Interviewer: The target is a bacterial CBS domain-containing protein, with this sequence: MELKDITKEAVTISEYATLAEAIDMMLTAHTNTLLVTDENGILVGEVSVSDLFDGIMPRNIDGDNALAFMESEAAFAEAVHAAHDTAVSDFMSCDFDSVHPNSSLMEVASIAIAHNRGRIPVVDHEDKPIGMISRQGLKHILGRFLHQK

The binder is a nanobody, which starts as: QVQLVESGGGLVQAGDSLRLACAASGITDSIKVMGWFRQAPGKEREYIARILTIGSSGYYADSVKGRYTISRDNAKNTAYLQMNSLKPEDTANYYCAASGGKRFEYDPSAYDYWGQGTQVTVSS

Here is the predicted structure of the unmutated complex.
Amino acid sequence: MELKDITKEAVTISEYATLAEAIDMMLTAHTNTLLVTDENGILVGEVSVSDLFDGIMPRNIDGDNALAFMESEAAFAEAVHAAHDTAVSDFMSCDFDSVHPNSSLMEVASIAIAHNRGRIPVVDHEDKPIGMISRQGLKHILGRFLHQK
Amino acid sequence: QVQLVESGGGLVQAGDSLRLACAASGITDSIKVMGWFRQAPGKEREYIARILTIGSSGYYADSVKGRYTISRDNAKNTAYLQMNSLKPEDTANYYCAASGGKRFEYDPSAYDYWGQGTQVTVSS
Repeated sequence: MELKDITKEAVTISEYATLAEAIDMMLTAHTNTLLVTDENGILVGEVSVSDLFDGIMPRNIDGDNALAFMESEAAFAEAVHAAHDTAVSDFMSCDFDSVHPNSSLMEVASIAIAHNRGRIPVVDHEDKPIGMISRQGLKHILGRFLHQK
Repeated sequence: QVQLVESGGGLVQAGDSLRLACAASGITDSIKVMGWFRQAPGKEREYIARILTIGSSGYYADSVKGRYTISRDNAKNTAYLQMNSLKPEDTANYYCAASGGKRFEYDPSAYDYWGQGTQVTVSS
């Protein structure tokens, strides 16, 4: 098994795209993670579904207050509307680790364990995204080592 | 532990330029974002700009877009803020901040480490 065998096509979005466009992209492409690129195509961030919710929630809300806030469907709809044109660069996560196509399966596993990563971008030597390793890919790494002779 | 030290502040006249530097030291491997904020007397701390340790993008508040440029030297763990066409309303204490890449890096609460600040005063 080589890294390419568990690498899926990356779904990318511009850092200047809006929160609304990020939601629509995830829905259209059937993905829960977007890789965010700058104007030169360099990977600068990622957006998960939880990042979308964080982008919608008002500032200064902790988890307990967020649950109380979301008990109102009208308030939540208003928050989504108010946040819809927020730039992806304002709510993306910059806390990610990436690998290269020639990275070893052990390097990928180490990142997944040590940094609690469920998805790992694959970038070229110019840090441009060329793919992603999903939870399915991580599962296959475990299967390989379980059955290794 | 990360320590941030700002330099380059001072007294200048309107229209002048200044370059601020923020040198990071200590366990800097976790830094993903470096940013600049400012605070005028009696006002809340205002986001100015931030830069990532990867890519080439700087991100700016509207109030300084086109006048300020943020840059970074990763080998020196130093961020720079080039401030051009300074106005009296730019007078403030300027703070450097660093983060492990938390969301909303324009929000001061997203930053784990802060410098002591450097004063910039722009006279008319």

What is the site like?

Designer: It is an aspartate-rich surface made mostly of loops and helices. The nanobody meets it with its CDR2 and CDR3 binding loops, and numbering is sequential along each chain. All structures and binding outcomes here are predicted rather than measured.

Interviewer: Each mutant is compared with the baseline, the best nanobody so far. What about glycine 55 to serine and serine 56 to phenylalanine, in CDR2?

Designer: The modelled interaction gets much weaker. In the baseline, Gly55 grazes the target's Asp38, Ile42 and Val44, and Ser56 hydrogen-bonds to its Asn40. The mutant has no reliable placement, perhaps because larger side chains crowd this turn.

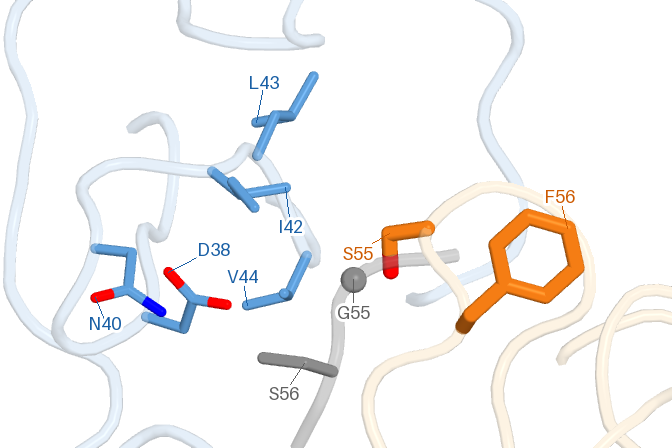
Glycine 55 to serine and serine 56 to phenylalanine near target Asp38 and Asn40, with old side chains gray, new ones orange and target residues blue. In every panel, a dashed line is a polar contact in that particular model; only those that persist from model to model count as bonds in the text.

Interviewer: And leucine 52 to arginine, isoleucine 54 to threonine and phenylalanine 104 to arginine?

Designer: A predicted loss. Three hydrophobic side chains go: Leu52 against target Val44 and Cys94, Ile54 against target Asp127, and Phe104 against target Asp54, Gly55, Arg59 and Phe91. The new pose is uncertain, and no single mutation can be blamed.

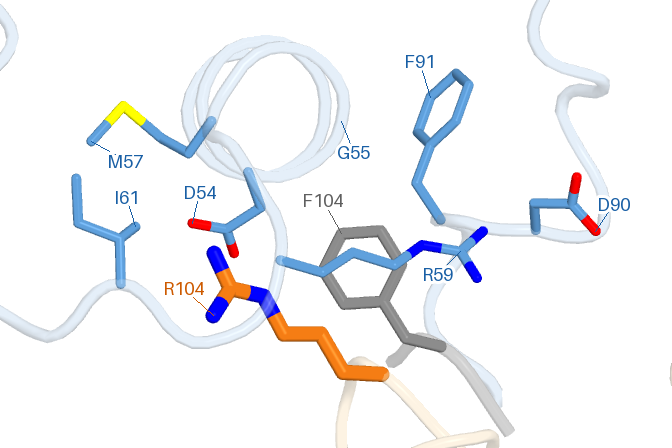
Phenylalanine 104 to arginine, with target Asp54, Arg59 and Phe91.

Interviewer: What does leucine 52 to arginine do alone?

Designer: It greatly weakens the modelled interaction, leaving no trustworthy pose. With the surrounding loops as they stand, a charged side chain seems a poor substitute for leucine against the target's Val44 and Cys94.

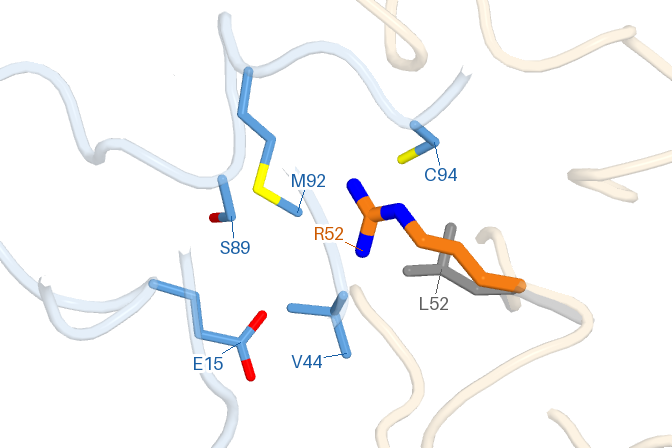
Leucine 52 to arginine, with target Glu15, Val44 and Cys94.

Interviewer: In CDR3, how about glycine 101 to leucine, arginine 103 to glutamine and tyrosine 106 to threonine?

Designer: The predicted loss is large. In the baseline, Gly101 pairs backbones with target Cys94, Arg103 forms salt bridges to target Asp51 and Asp54, and Tyr106 hydrogen-bonds to target Arg59. With all three altered, the nanobody cannot be placed confidently.

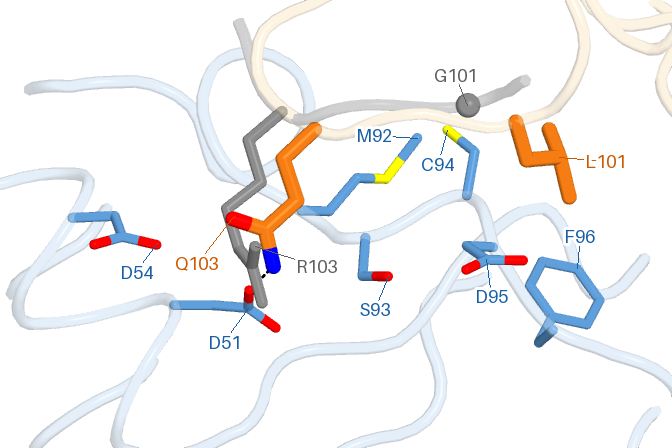
Arginine 103 to glutamine and glycine 101 to leucine, with target Asp51, Asp54 and Cys94.

Interviewer: Phenylalanine 104 to arginine, with glutamate 105 to tyrosine?

Designer: The modelled interaction gets much stronger, and this becomes the baseline. Arg104 trades phenylalanine's broad packing for a salt bridge to target Asp54 and a hydrogen bond to the target's Ile61 backbone. Where Glu105 hardly reached the target, Tyr105 hydrogen-bonds to its Arg59 and Asp90, and takes over packing against that aspartate from the binder's Tyr106. Removing an acid and adding a base plausibly suits this acidic surface, though the credit cannot be divided.

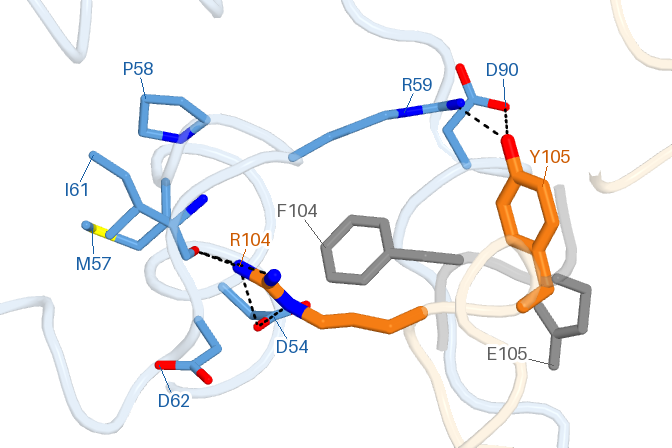
Phenylalanine 104 to arginine and glutamate 105 to tyrosine, with target Asp54, Arg59 and Asp90.

Interviewer: What happens with arginine 103 to glycine?

Designer: A predicted gain, which carries forward. Arginine's hydrogen bond to target Ser50 and salt bridge to target Asp51 disappear, and glycine only brushes the surface. Elsewhere, some hydrogen bonds and binder Lys32's salt bridge go, but Lys32 and Val33 settle against target Cys94, and binder Arg50 gains a salt bridge to target Asp90. Glycine's flexibility may let the loops reseat.

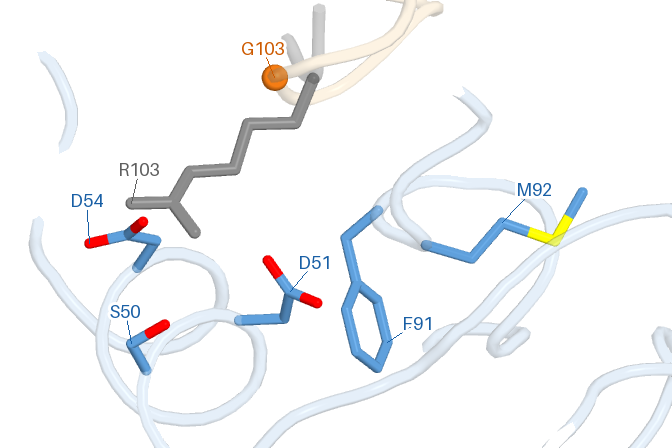
Arginine 103 to glycine, with target Ser50, Asp51 and Asp54.

Interviewer: Take lysine 32 to arginine, serine 57 to proline and glycine 103 to arginine.

Designer: Predicted binding falls sharply, with no dependable pose. In CDR1, Lys32 had rested on target Cys94 and Asp95, while the other two made only glancing contact. Restoring Arg103 reverses a helpful mutation, and proline may strain CDR2, but their effects are not separated.

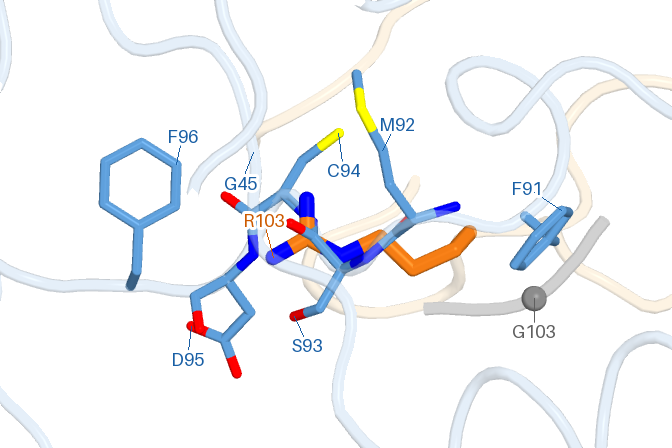
Glycine 103 to arginine, laid onto the baseline pose, with target Phe91, Met92 and Ser93.

Interviewer: Arginine 50 to glutamine, tyrosine 105 to arginine and serine 109 to phenylalanine?

Designer: That gives a large predicted loss. Gln50 lacks arginine's salt bridge to target Asp90 and its hydrogen bond to target Ser89. Arg105 keeps tyrosine's bonds to the target backbone but no longer lies against Asp90. Phe109 gains contact with target Asn60, apparently too little to compensate.

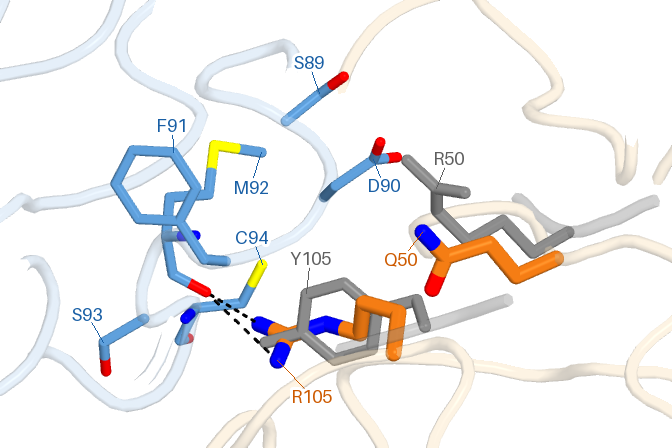
Tyrosine 105 to arginine and arginine 50 to glutamine, with target Ser89, Asp90 and Met92.

Interviewer: How about glycine 103 to proline, tyrosine 105 to phenylalanine and serine 109 to glutamate?

Designer: The modelled interaction gets weaker. Pro103 now meets target Ser93, and Glu109 holds no lasting contact. Phe105 stays against target Asp90 but loses tyrosine's hydrogen bonds to the backbone there and at target Met92. The binder's Arg50 salt bridge also goes, and new bonds from its Lys32 and Gly101 seem not to make up for this.

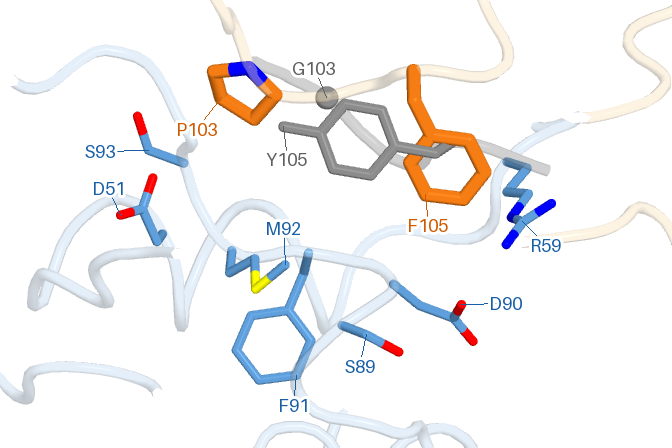
Tyrosine 105 to phenylalanine and glycine 103 to proline, with target Asp90, Met92 and Ser93.

Interviewer: And tyrosine 59 to leucine, glycine 100 to asparagine and glycine 101 to phenylalanine?

Designer: A steep predicted loss, with the pose unresolved. Leucine cannot reproduce Tyr59's side-chain hydrogen bond to target Glu15. The glycines lie by target Cys94 and Asp95, where added bulk might obstruct backbone pairing.

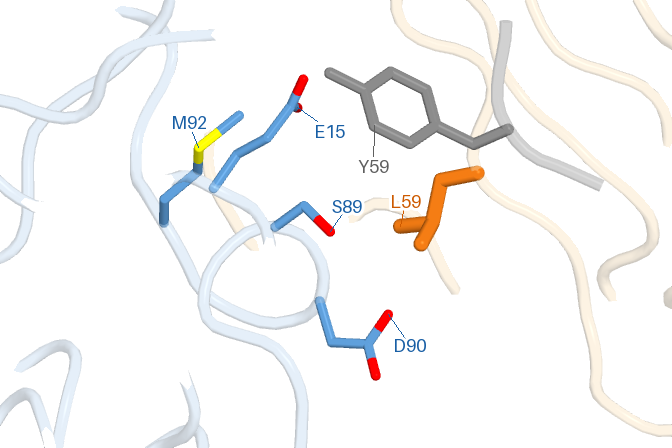
Tyrosine 59 to leucine, with target Glu15 and Ser89.

Interviewer: What about lysine 102 to asparagine by itself?

Designer: Modelled binding weakens. Lysine forms a salt bridge with target Asp51 and leans on target Ser93, whereas asparagine offers just a hydrogen bond to that serine. Binder Ile54 picks up contact with target Val44, but lysine's charge and reach probably matter more.

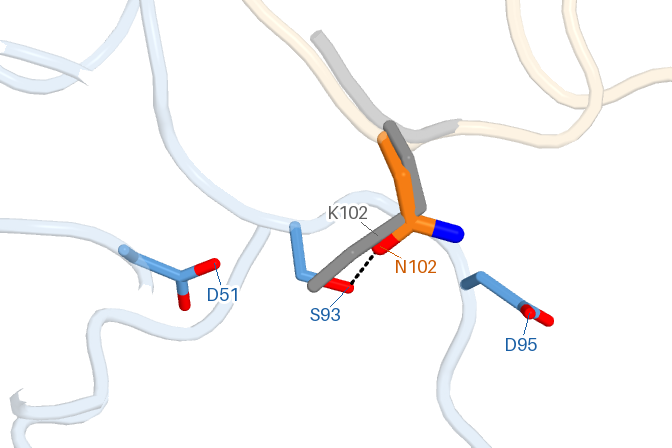
Lysine 102 to asparagine, with target Asp51, Ser93 and Asp95.

Interviewer: Leucine 52 to phenylalanine, glycine 103 to proline and tyrosine 105 to glycine?

Designer: The modelled interaction is far weaker, and no convincing pose emerges. Glycine removes the Tyr105 ring that lay against target Asp90 and Cys94. That is a plausible cause, although the bulkier Phe52 and stiffer Pro103 could contribute.

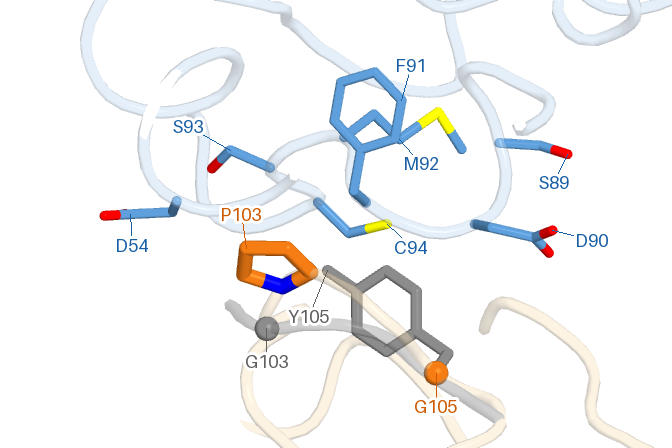
Tyrosine 105 to glycine and glycine 103 to proline, laid onto the baseline pose, with target Asp90, Met92 and Cys94.

Interviewer: Consider leucine 52 to lysine with glycine 101 to arginine.

Designer: The prediction is a heavy loss. Both original residues touch target Cys94, one through packing and one through its backbone, and the mutant has no settled position. Adding positive charge is evidently not enough, even against an acidic site.

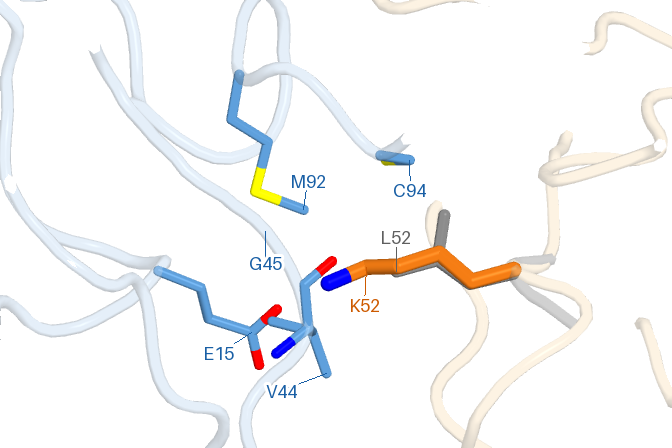
Leucine 52 to lysine, laid onto the baseline pose, with target Glu15, Val44 and Cys94.

Interviewer: Leucine 52 to tryptophan and arginine 104 to tryptophan?

Designer: Expected binding drops a long way. Leu52 had fitted against target Val44 and Cys94, while Arg104 lay on target Gly55 and bonded to the target's Met57 backbone. Either tryptophan may be too large, but the pose is too uncertain to tell.

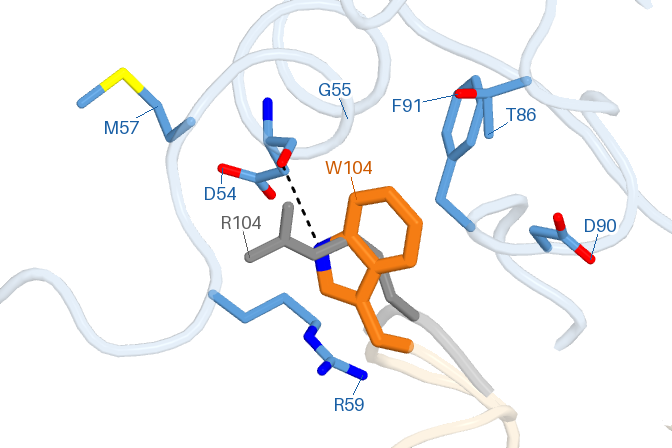
Arginine 104 to tryptophan, with target Gly55, Met57 and Arg59.

Interviewer: What about leucine 52 to arginine, arginine 104 to phenylalanine and tyrosine 106 to arginine?

Designer: The modelled interaction gets stronger, making this the baseline. Arg52 preserves leucine's packing against target Val44 and Cys94 and adds a salt bridge to target Glu15. Phe104 gives up arginine's backbone bond and rests on target Arg59 and Asp90. Arg106 keeps tyrosine's contact with that aspartate and adds a salt bridge. Arg52 alone was a large predicted loss in the starting design, so its value seems to depend on the accompanying CDR3.

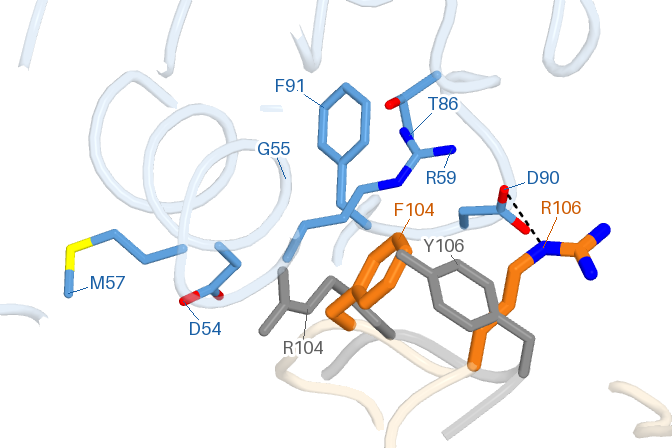
Arginine 104 to phenylalanine and tyrosine 106 to arginine, with target Met57, Arg59 and Asp90.

Interviewer: And phenylalanine 104 to threonine?

Designer: A large predicted loss. Threonine hydrogen-bonds to the target's Asp54 backbone but forfeits the ring's contact with its Arg59 and Asp90. The neighbouring binder Tyr105 also comes off target Phe91. A short side chain probably fills this space less well than phenylalanine or arginine.

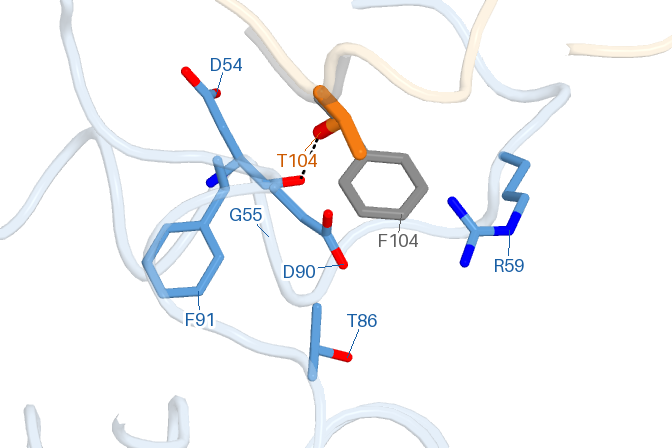
Phenylalanine 104 to threonine, with target Asp54, Arg59 and Asp90.

Interviewer: Arginine 52 to serine, together with phenylalanine 104 to arginine?

Designer: The modelled interaction becomes much weaker, and the nanobody sits differently. Ser52 loses the salt bridge to target Glu15 and the packing against target Val44 and Cys94. Arg104 now pairs backbones with target Ser89, so the same residue need not recover its earlier contacts.

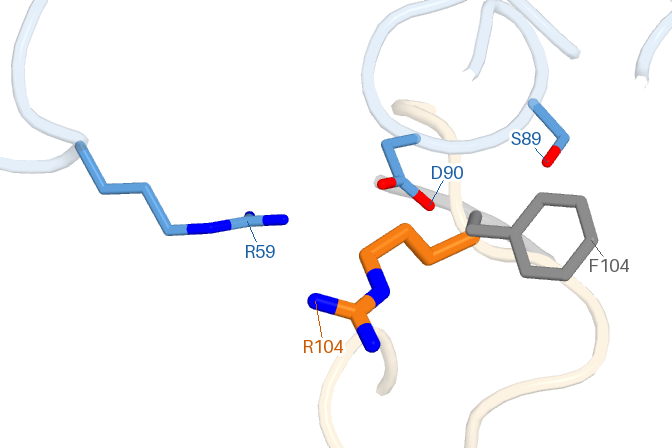
Phenylalanine 104 to arginine, with the old binder laid onto the new pose beside target Arg59, Ser89 and Asp90.

Interviewer: How about arginine 50 to proline, glycine 100 to asparagine and phenylalanine 104 to leucine?

Designer: Predicted binding is far weaker. Pro50 drops arginine's bonds to target Ser89 and Asp90, and Leu104 reaches target Asp90 but no longer Arg59. Asn100, like glycine, only skims target Asp95. Binder Tyr59 also loses its hydrogen bond to target Glu15, suggesting a wider disturbance of CDR2.

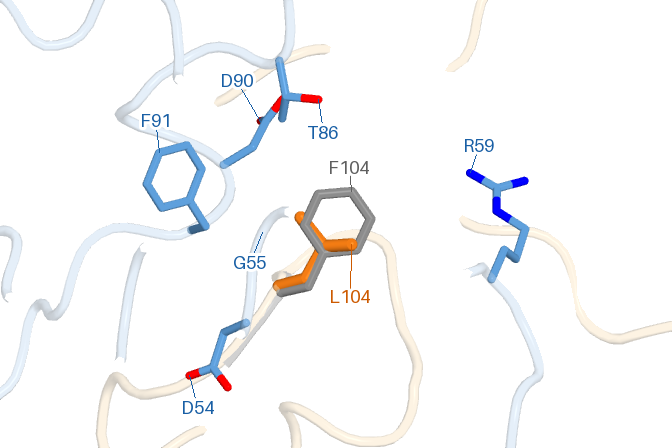
Phenylalanine 104 to leucine, with target Arg59, Asp90 and Phe91.

Interviewer: Which design comes out best overall?

Designer: The one carrying leucine 52 to arginine, arginine 103 to glycine, glutamate 105 to tyrosine and tyrosine 106 to arginine, with its original Phe104 restored. Its modelled interaction is much stronger than the starting design's, and its interface is predicted with confidence. Its sequence is: QVQLVESGGGLVQAGDSLRLACAASGITDSIKVMGWFRQAPGKEREYIARIRTIGSSGYYADSVKGRYTISRDNAKNTAYLQMNSLKPEDTANYYCAASGGKGFYRDPSAYDYWGQGTQVTVSS

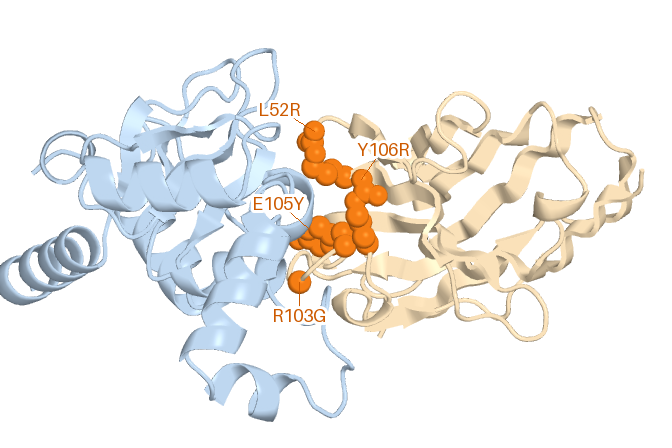
The whole final complex, with the target pale blue, the binder pale orange and side chains that differ from the start as orange spheres.

Interviewer: So what does this target want from a binder?

Designer: The predictions favor positive side chains placed at particular acids: binder Arg50 and Arg106 at target Asp90 and, given this CDR3, binder Arg52 alongside Tyr59 at target Glu15. They also favor a close fit along the target's Asp90 to Cys94 stretch. On the binder, that means glycine at 101 for backbone pairing, lysine over asparagine at 102, glycine over arginine at 103, phenylalanine's broad ring at 104, and a tyrosine at 105 that both packs and hydrogen-bonds.

They disfavor threonine at 104, and combinations that enlarge the binder's Gly55 or Gly101, put aromatic rings at 52, introduce loop prolines, or remove Arg50 or Tyr105. Added charge appears to help only where the neighbouring loops let it reach a partner.